Mutating a minibinder against a DUF2344 domain protein

The binder covers a surface made of a helix, an exposed strand and several loops on a DUF2344 domain-containing protein from Planctomycetota. The patch mixes hydrophobic side chains, charged groups and bare backbone. All structures and binding changes here are computed, and none has been checked by experiment.

Target sequence: MQPPPSPPSGRFLYRLRFEKTGSARFYSHLDMMRLYERALRRTGFPISLSAGFNPRPRITFLSALPLGVESVDEWVEIELTEAWEAEEFLKRFEGQFPDGLRVKEAAKAVGRVAAVEAEYEAELGSKTVDVAALLSRKEIPVERKTPEGPMRTVDIRPWILRVESAGGILTFAIRITDGGSARPEEVLRELGIPGTRVMRTKTVMAAKK

Starting binder, 66 residues: DVKEVIDYILENGSPAAKELAKKFKPEKGLRALVKLLLNHGVSNDAILNLFGDFQYEAFEYIDEFQ

The two are predicted to dock like this:
Amino acid sequence: MQPPPSPPSGRFLYRLRFEKTGSARFYSHLDMMRLYERALRRTGFPISLSAGFNPRPRITFLSALPLGVESVDEWVEIELTEAWEAEEFLKRFEGQFPDGLRVKEAAKAVGRVAAVEAEYEAELGSKTVDVAALLSRKEIPVERKTPEGPMRTVDIRPWILRVESAGGILTFAIRITDGGSARPEEVLRELGIPGTRVMRTKTVMAAKK
Amino acid sequence: DVKEVIDYILENGSPAAKELAKKFKPEKGLRALVKLLLNHGVSNDAILNLFGDFQYEAFEYIDEFQ
């Protein structure tokens, strides 16, 4: 059994939007990568592989959705060795994912993008929140674990862009930067409603250099 | 491998990420690079963007450290 011939038979980039809802909100990022790899293999897409002795499918997620968070606006970039119609992703992926995972859009892409902002929505029910109090804070220190074990205090205020409560719905937007970001669970906790179920409703993208 | 990730960060990363990458010794490996980035508060999403084709390895290490 030989490795495939030279990998540069073509590189055709596609960007897919998918939803991650219901029980699927508990699939880890590694689970998601494995699910997409399996679906692509089972449906016969000509996936580009990385070079070398340990080739990997070229599947790149724009964002790692936290466990337990739902989304209607997740994005994945997939590279094929042949030009295919983007609609083939929607057609061939039908029935290939567990409940709660659904590819909704697919398009040819020219350049790579990065996630730079995420928008979230949470239903409050009978809960109340003081949005003005949160937004008025100059610093919002939170505790995070580090790989070395000690907790680290992180100021998340710079990454909280917008927060609004109206009609029993909390909406908020979080900036994503290389220097850091806020987690939606941190925002919920600082509003006094930890553990409230939250959905990412929008991923804002920008071109990579 | 690790050099590819470092080169990508040096070209495309934020100033803070570039400074970390400039000081990082490639022989320490990808696991140590992920650890460094996490210790300095780099988000999981930023690590995804910086690691590109190495997202599998990045998230194995992120899961290990969390």
């Amino acid at each position: 059994m030989q490795p495939p011939p030279s990998p540069p038979s073509g590189r055709f980039l596609y960007r897919l939007r998918f939803e991650k809802t219901g029980s699927a909100r508990f699939y880890s990022h590694l689970d998601m990568m494995r699910l997409y790899e399996r679906a692509l293999r089972r449906t016969g897409f000509p996936i580009s592989l990385s070079a070398g002795f340990n080739p990997r499918p070229r599947i790149t997620f724009l964002s790692a959705l936290p466990l337990g968070v739902e989304s209607v606006d997740e994005w994945v970039e997939i590279e094929l060795t042949e030009a295919w119609e983007a609609e083939e992703f929607l057609k061939r992926f039908e029935g290939q994912f567990p409940d709660g995972l659904r590819v909704k859009e697919a398009a040819k892409a020219v350049g790579r993008v990065a996630a730079v902002e995420a928008e979230y929505e949470a239903e409050l029910g009978s809960k109340t929140v003081d949005v003005a109090a949160l937004l008025s804070r100059k610093e919002i220190p939170v505790e995070r674990k580090t790989p070395e074990g000690p907790m680290r205090t992180v100021d998340i205020r710079p990454w909280i862009l917008r927060v609004e409560s109206a009609g029993g719905i909390l909406t908020f937007a979080i900036r994503i930067t290389d220097g850091g970001s806020a987690r939606p669970e941190e925002v919920l906790r600082e509003l006094g409603i930890p553990g409230t179920r939250v959905m990412r409703t929008k991923t804002v993208m920008a071109a990579k250099k | 491998d690790v050099k590819e990730v470092i080169d990508y960060i040096l070209e495309n990363g934020s100033p803070a990420a570039k400074e970390l990458a400039k000081k990082f010794k490639p022989e320490k490996g990808l696991r140590a690079l992920v650890k460094l980035l996490l210790n300095h508060g780099v988000s999981n999403d930023a690590i995804l963007n910086l690691f590109g084709d190495f997202q599998y390895e990045a998230f194995e290490y992120i899961d290990e450290f969390q």

Each step mutates the binder and compares the result with the baseline, the best design up to that point.

1. Would D to T at position 45 make predicted binding worse or better? Neither, so the baseline stays. In the binder's fourth helix, threonine gives up a hydrogen bond to target S63 but still packs against S63 and I176 and bonds to the backbone of A64. The negative charge appears dispensable.

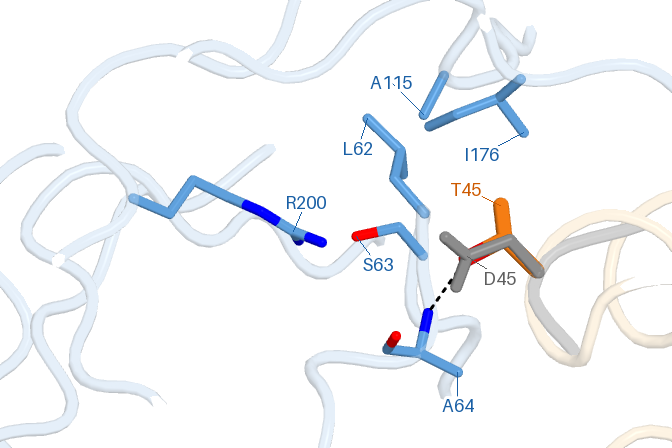
D to T at position 45 near target S63, A64 and I176, with the old side chain gray, the new one orange and the target's residues blue. Only one of the repeated predictions is pictured each time, with dashes for its possible hydrogen bonds; only those that persist from model to model count as bonds in the text.

2. After L to I at position 48, is the binder predicted to attach better? Yes, and this becomes the baseline. This fourth-helix residue keeps target S63 and A64 while losing H29. Elsewhere, binder Y56 gains target L30, and hydrogen bonds to target D178 and E37 disappear. The contacts do not explain the gain, though isoleucine's shape may fit better.

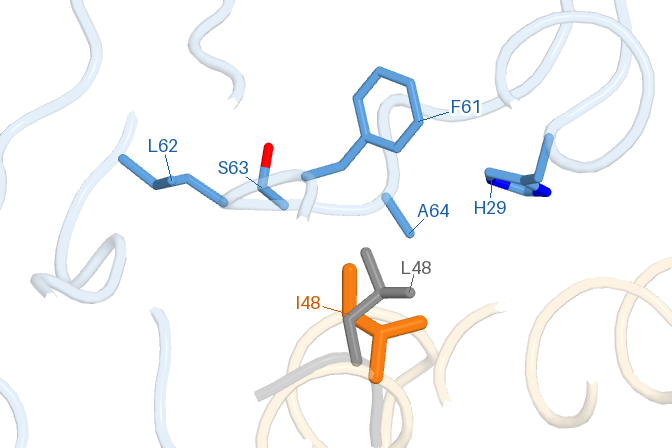
L to I at position 48, with target H29, F61, S63 and A64.

3. Do Q to S at position 55 and D to E at position 63 make the modelled association less stable? Yes, so both are dropped. In the fifth helix, serine seems too short to keep glutamine's hydrogen bond to the backbone of target F61. Glutamate trades a hydrogen bond to target H29 for contact with L30. Either loss could be responsible.

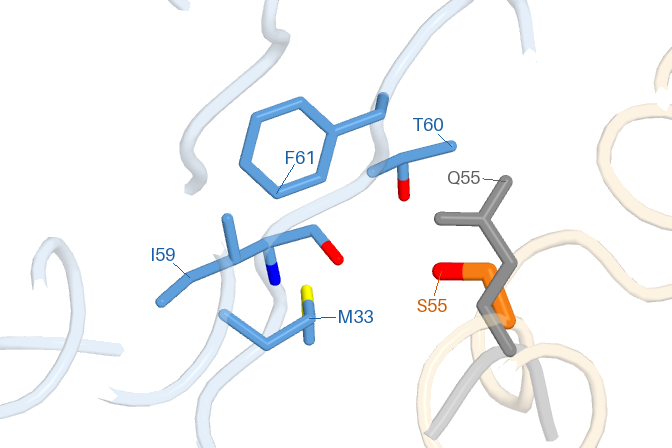
Q to S at position 55, with target I59, T60 and F61.

4. Is H to N at position 40 neutral for predicted binding? Yes, and the baseline is unchanged. Both side chains, in the third helix, only graze target R152, so probably little depends on them. A hydrogen bond from binder N49 to target K208 also goes, at no evident cost.

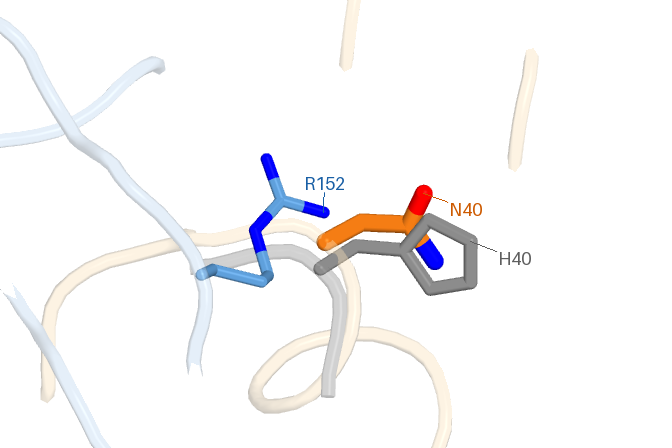
H to N at position 40, with target R152.

5. Up, down or flat: predicted binding after S to N at position 43 and E to D at position 60? Down, and neither is kept. In the loop before the fourth helix, asparagine leaves target G180 to hydrogen-bond with S181. Both acids at position 60 scarcely reach target L30. The new bond does not rescue the pair, and the blame cannot be divided.

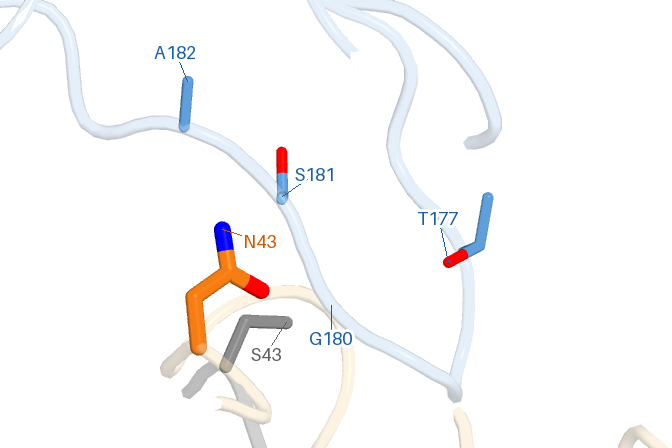
S to N at position 43, with target G180 and S181.

6. Is predicted binding lower or higher after N to D at position 49 and D to W at position 63? Far lower, and both are discarded. In the baseline, binder N49 hydrogen-bonds to target K208 and binder D63 to target H29. The variant has no reliable modelled placement, so its contacts are unknown. A bulky ring replacing a small acid may be disruptive, but the mutations are not separated.

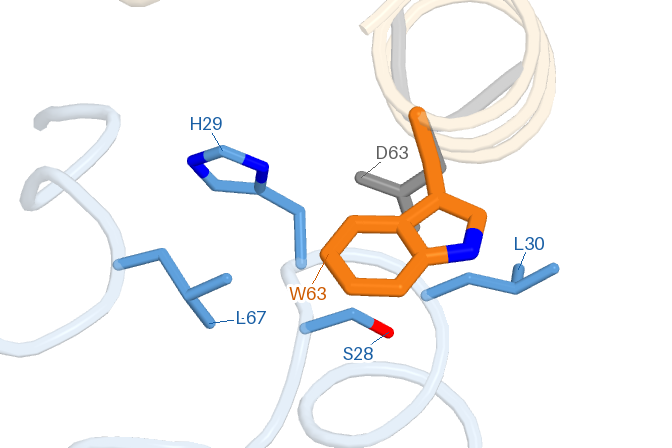
D to W at position 63, with the variant overlaid on the earlier design's pose near target S28, H29 and L30.

7. Would D to T at position 45 with E to K at position 60 make predicted binding worse or better? Better, and both enter the baseline. Threonine preserves the contacts with target S63, A64 and I176, while lysine, like glutamate, only brushes target L30. Binder N49 loses its hydrogen bonds to target K208. Threonine alone was neutral on an earlier baseline, which hints at the charge reversal or the combination, but no new contact explains the gain.

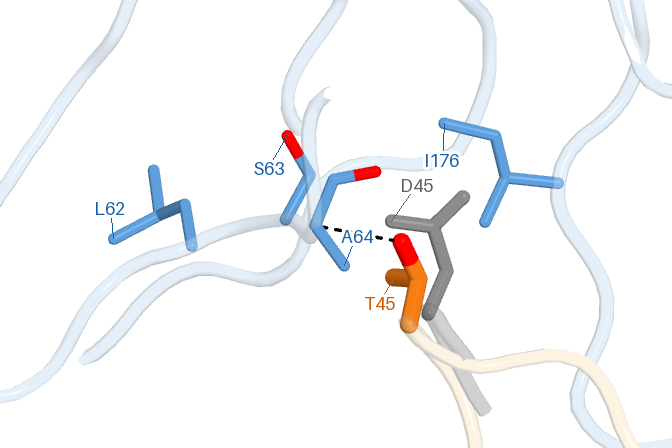
D to T at position 45, with target S63, A64 and I176.

8. After I to V at position 48 and Q to H at position 55, is the binder predicted to attach better? No, much less well, so the baseline stands. Isoleucine rests against target F61, S63 and A64, whereas valine, one carbon smaller, barely reaches F61. Histidine retains the bond to the target F61 backbone and adds packing with M33 and F61. Lost packing at 48 is a plausible cause, though histidine may contribute.

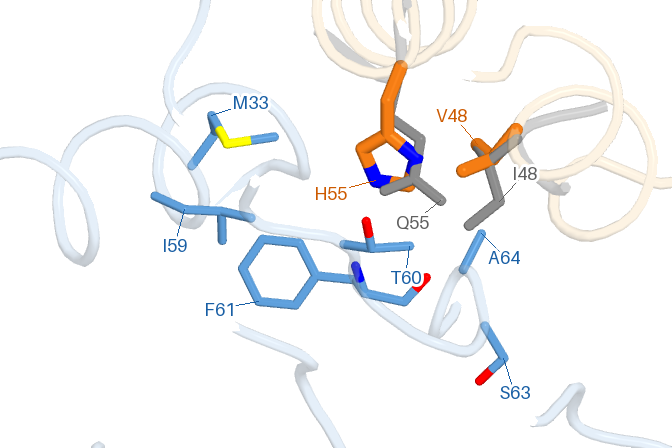
Q to H at position 55 and I to V at position 48, with target M33, T60, F61, S63 and A64.

9. Does D to S at position 63 make the modelled association less stable? Yes, and aspartate stays. It hydrogen-bonds to target S28 and the backbone of L30, while serine makes no lasting contact. These residues lie at the start of a target helix, where free backbone NH groups welcome a carboxylate, which probably explains the preference.

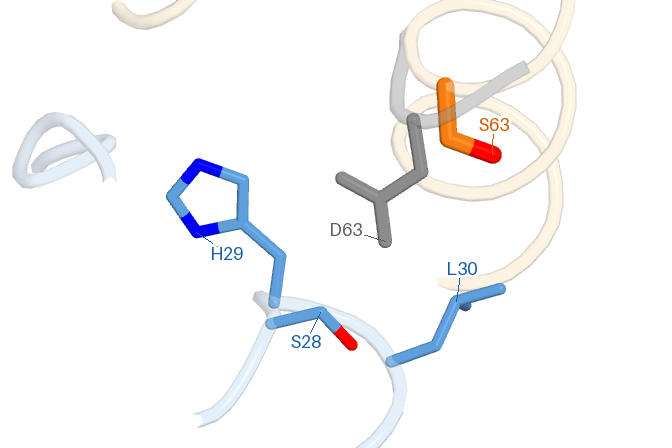
D to S at position 63, with target S28, H29 and L30.

10. Are I to V at position 48 and Q to L at position 66 neutral for predicted binding? No, they are strongly detrimental and are dropped. Valine again loses the close packing on target F61, S63 and A64. The binder's terminal residue makes no steady contact as either glutamine or leucine. Two large losses sharing valine point toward it, although it is never tested alone.

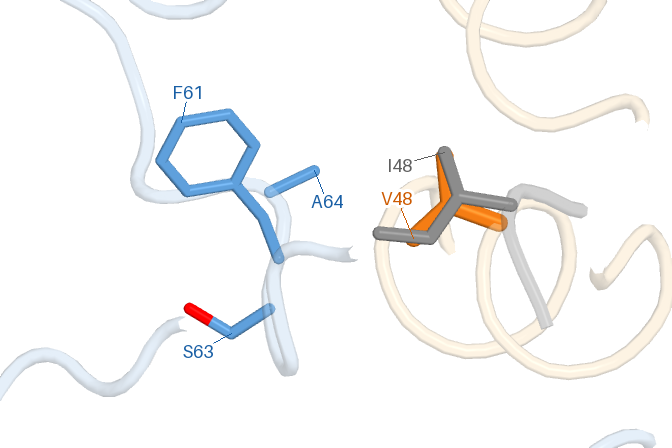
I to V at position 48, with target F61, S63 and A64.

11. Up, down or flat: predicted binding after S to Y at position 43? Down, so serine remains. Tyrosine extends the contact from target G180 to S181, A182 and R183, while binder Y56 loses its hydrogen bond to target R34. Touching more is not necessarily fitting better. Together with step 5, this suggests that a small residue suits this loop position.

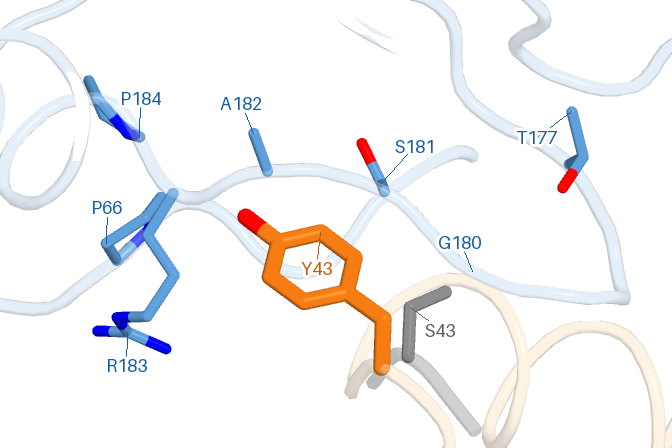
S to Y at position 43, with target G180, S181, A182 and R183.

12. Is predicted binding lower or higher after V to L at position 42? Much higher, giving a new baseline. In the same binder loop, valine hardly touches target D178, but leucine packs against G179. Binder S43 shifts from target G180 to hydrogen-bond with G179 through both backbone and side chain, and binder A46 also meets G179. Glycine allows a close approach, and leucine's extra reach seems to settle the loops together.

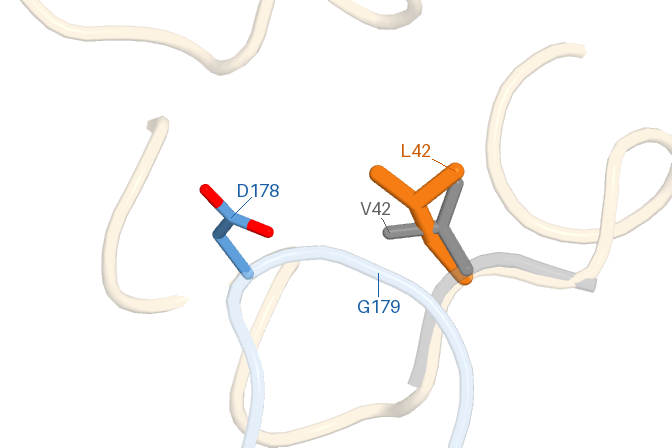
V to L at position 42, with target D178 and G179.

13. Would T to Q at position 45 make predicted binding worse or better? Far worse, so threonine is retained. Glutamine keeps the local contacts and adds a hydrogen bond to the backbone of target L62, yet binder S43 and A46 lose their hold on target G179. Aspartate and threonine are both short, and the longer side chain may push the loops apart.

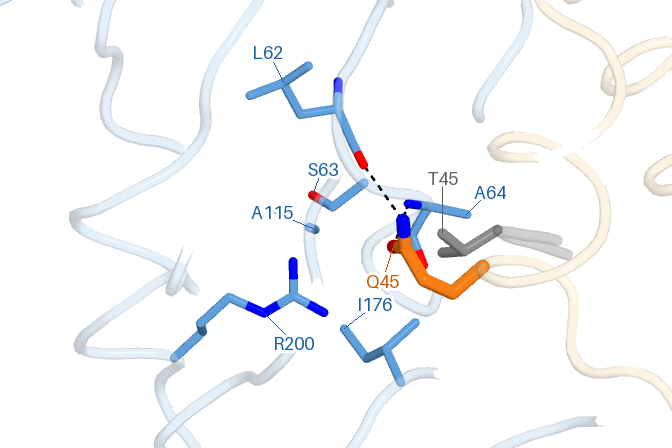
T to Q at position 45, with target L62, S63, A64 and I176.

14. After Y to F at position 56 and D to F at position 63, is the binder predicted to attach better? No, far less well, and both are discarded. Without its hydroxyl, residue 56 still packs on the target helix but loses the hydrogen bond to R34 and contact with E37. Residue 63 loses all its bonds to target S28, H29 and L30, and binder L42 and S43 release target G179. Step 9 suggests that removing aspartate explains part of this; the hydroxyl's share is unknown.

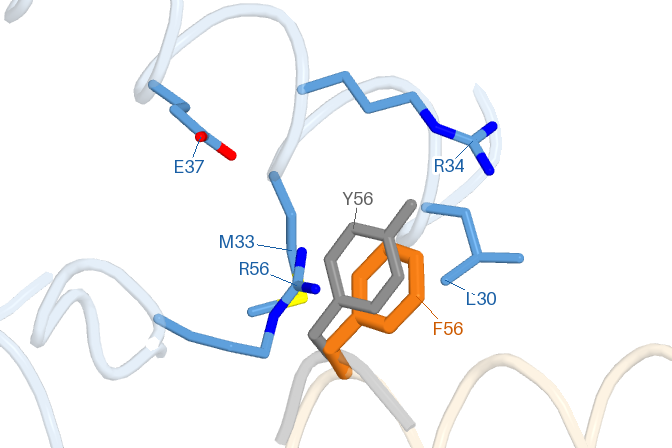
Y to F at position 56, with target L30, M33, R34, E37 and R56.

15. Do N to D at position 39 and E to G at position 57 make the modelled association less stable? Yes, so the baseline holds. In the third helix, aspartate leaves target P147 and E148 for T146 and R152, perhaps repelled by E148, and binder K35 and L38 lose P147 too. Glycine removes a salt bridge to target R56 and may loosen the fifth helix. Either mutation could account for the decline.

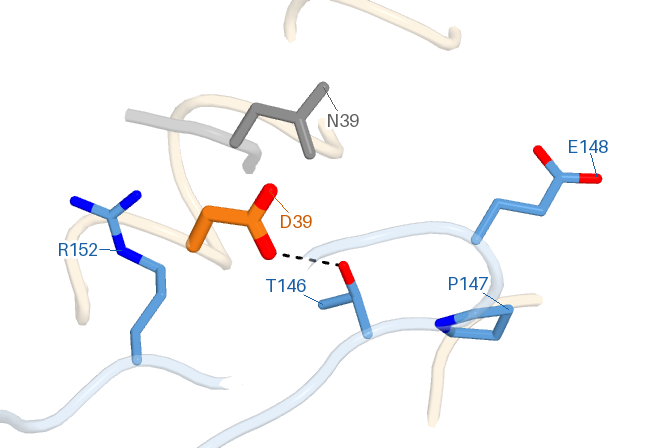
N to D at position 39, with target T146, P147, E148 and R152.

16. Is F to N at position 59 neutral for predicted binding? No, it is severely detrimental, and phenylalanine stays. From the fifth helix, its ring packs against target H29, L30, M33 and F61. Asparagine keeps only H29 and M33, and binder L42 and S43 again lose target G179. A small polar group probably cannot fill this largely hydrophobic patch.

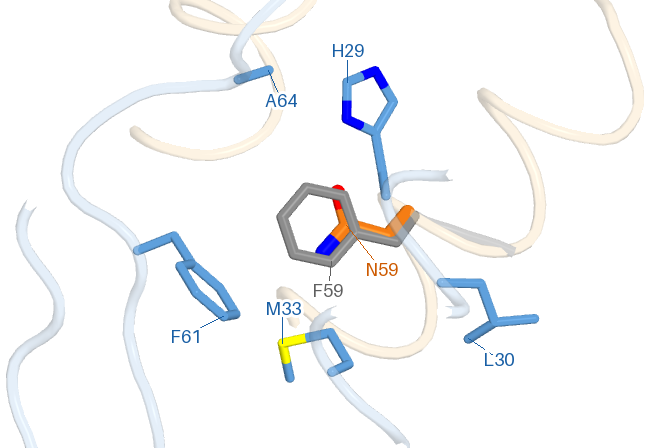
F to N at position 59, with target H29, L30, M33 and F61.

The best design is the baseline from step 12, carrying L42, T45, I48 and K60. Its interface is modelled with confidence, and it is predicted to bind far better than the start.

Final binder: DVKEVIDYILENGSPAAKELAKKFKPEKGLRALVKLLLNHGLSNTAIINLFGDFQYEAFKYIDEFQ

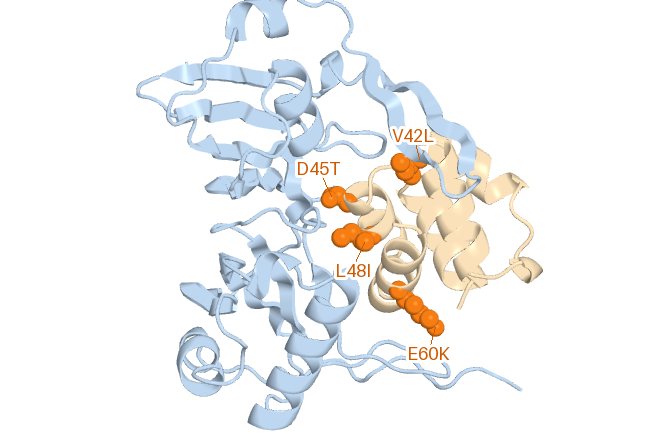
The whole final complex, with the target pale blue, the binder pale orange and side chains that differ from the start as orange spheres.

For this target, the predictions favor hydrophobic packing at two neighboring sites: a binder aromatic ring at 59 against target L30, M33 and F61, and isoleucine at 48 against target F61, S63 and A64. They also favor aspartate at 63 to meet the start of the target helix. Near target G179, they prefer leucine at 42 and a small serine at 43, with a short residue such as threonine at 45 beside target S63 and I176.

Binder N39, Q55, Y56 and E57 supply hydrogen bonds or a salt bridge and seem worth keeping, although each is changed only in a pair. Lysine at 60 is likewise supported only in combination, while position 40 tolerates asparagine. The predictions argue against shrinking 48, making 59 small and polar, replacing the aspartate at 63, or enlarging 43 or 45, even when the larger side chain adds contacts.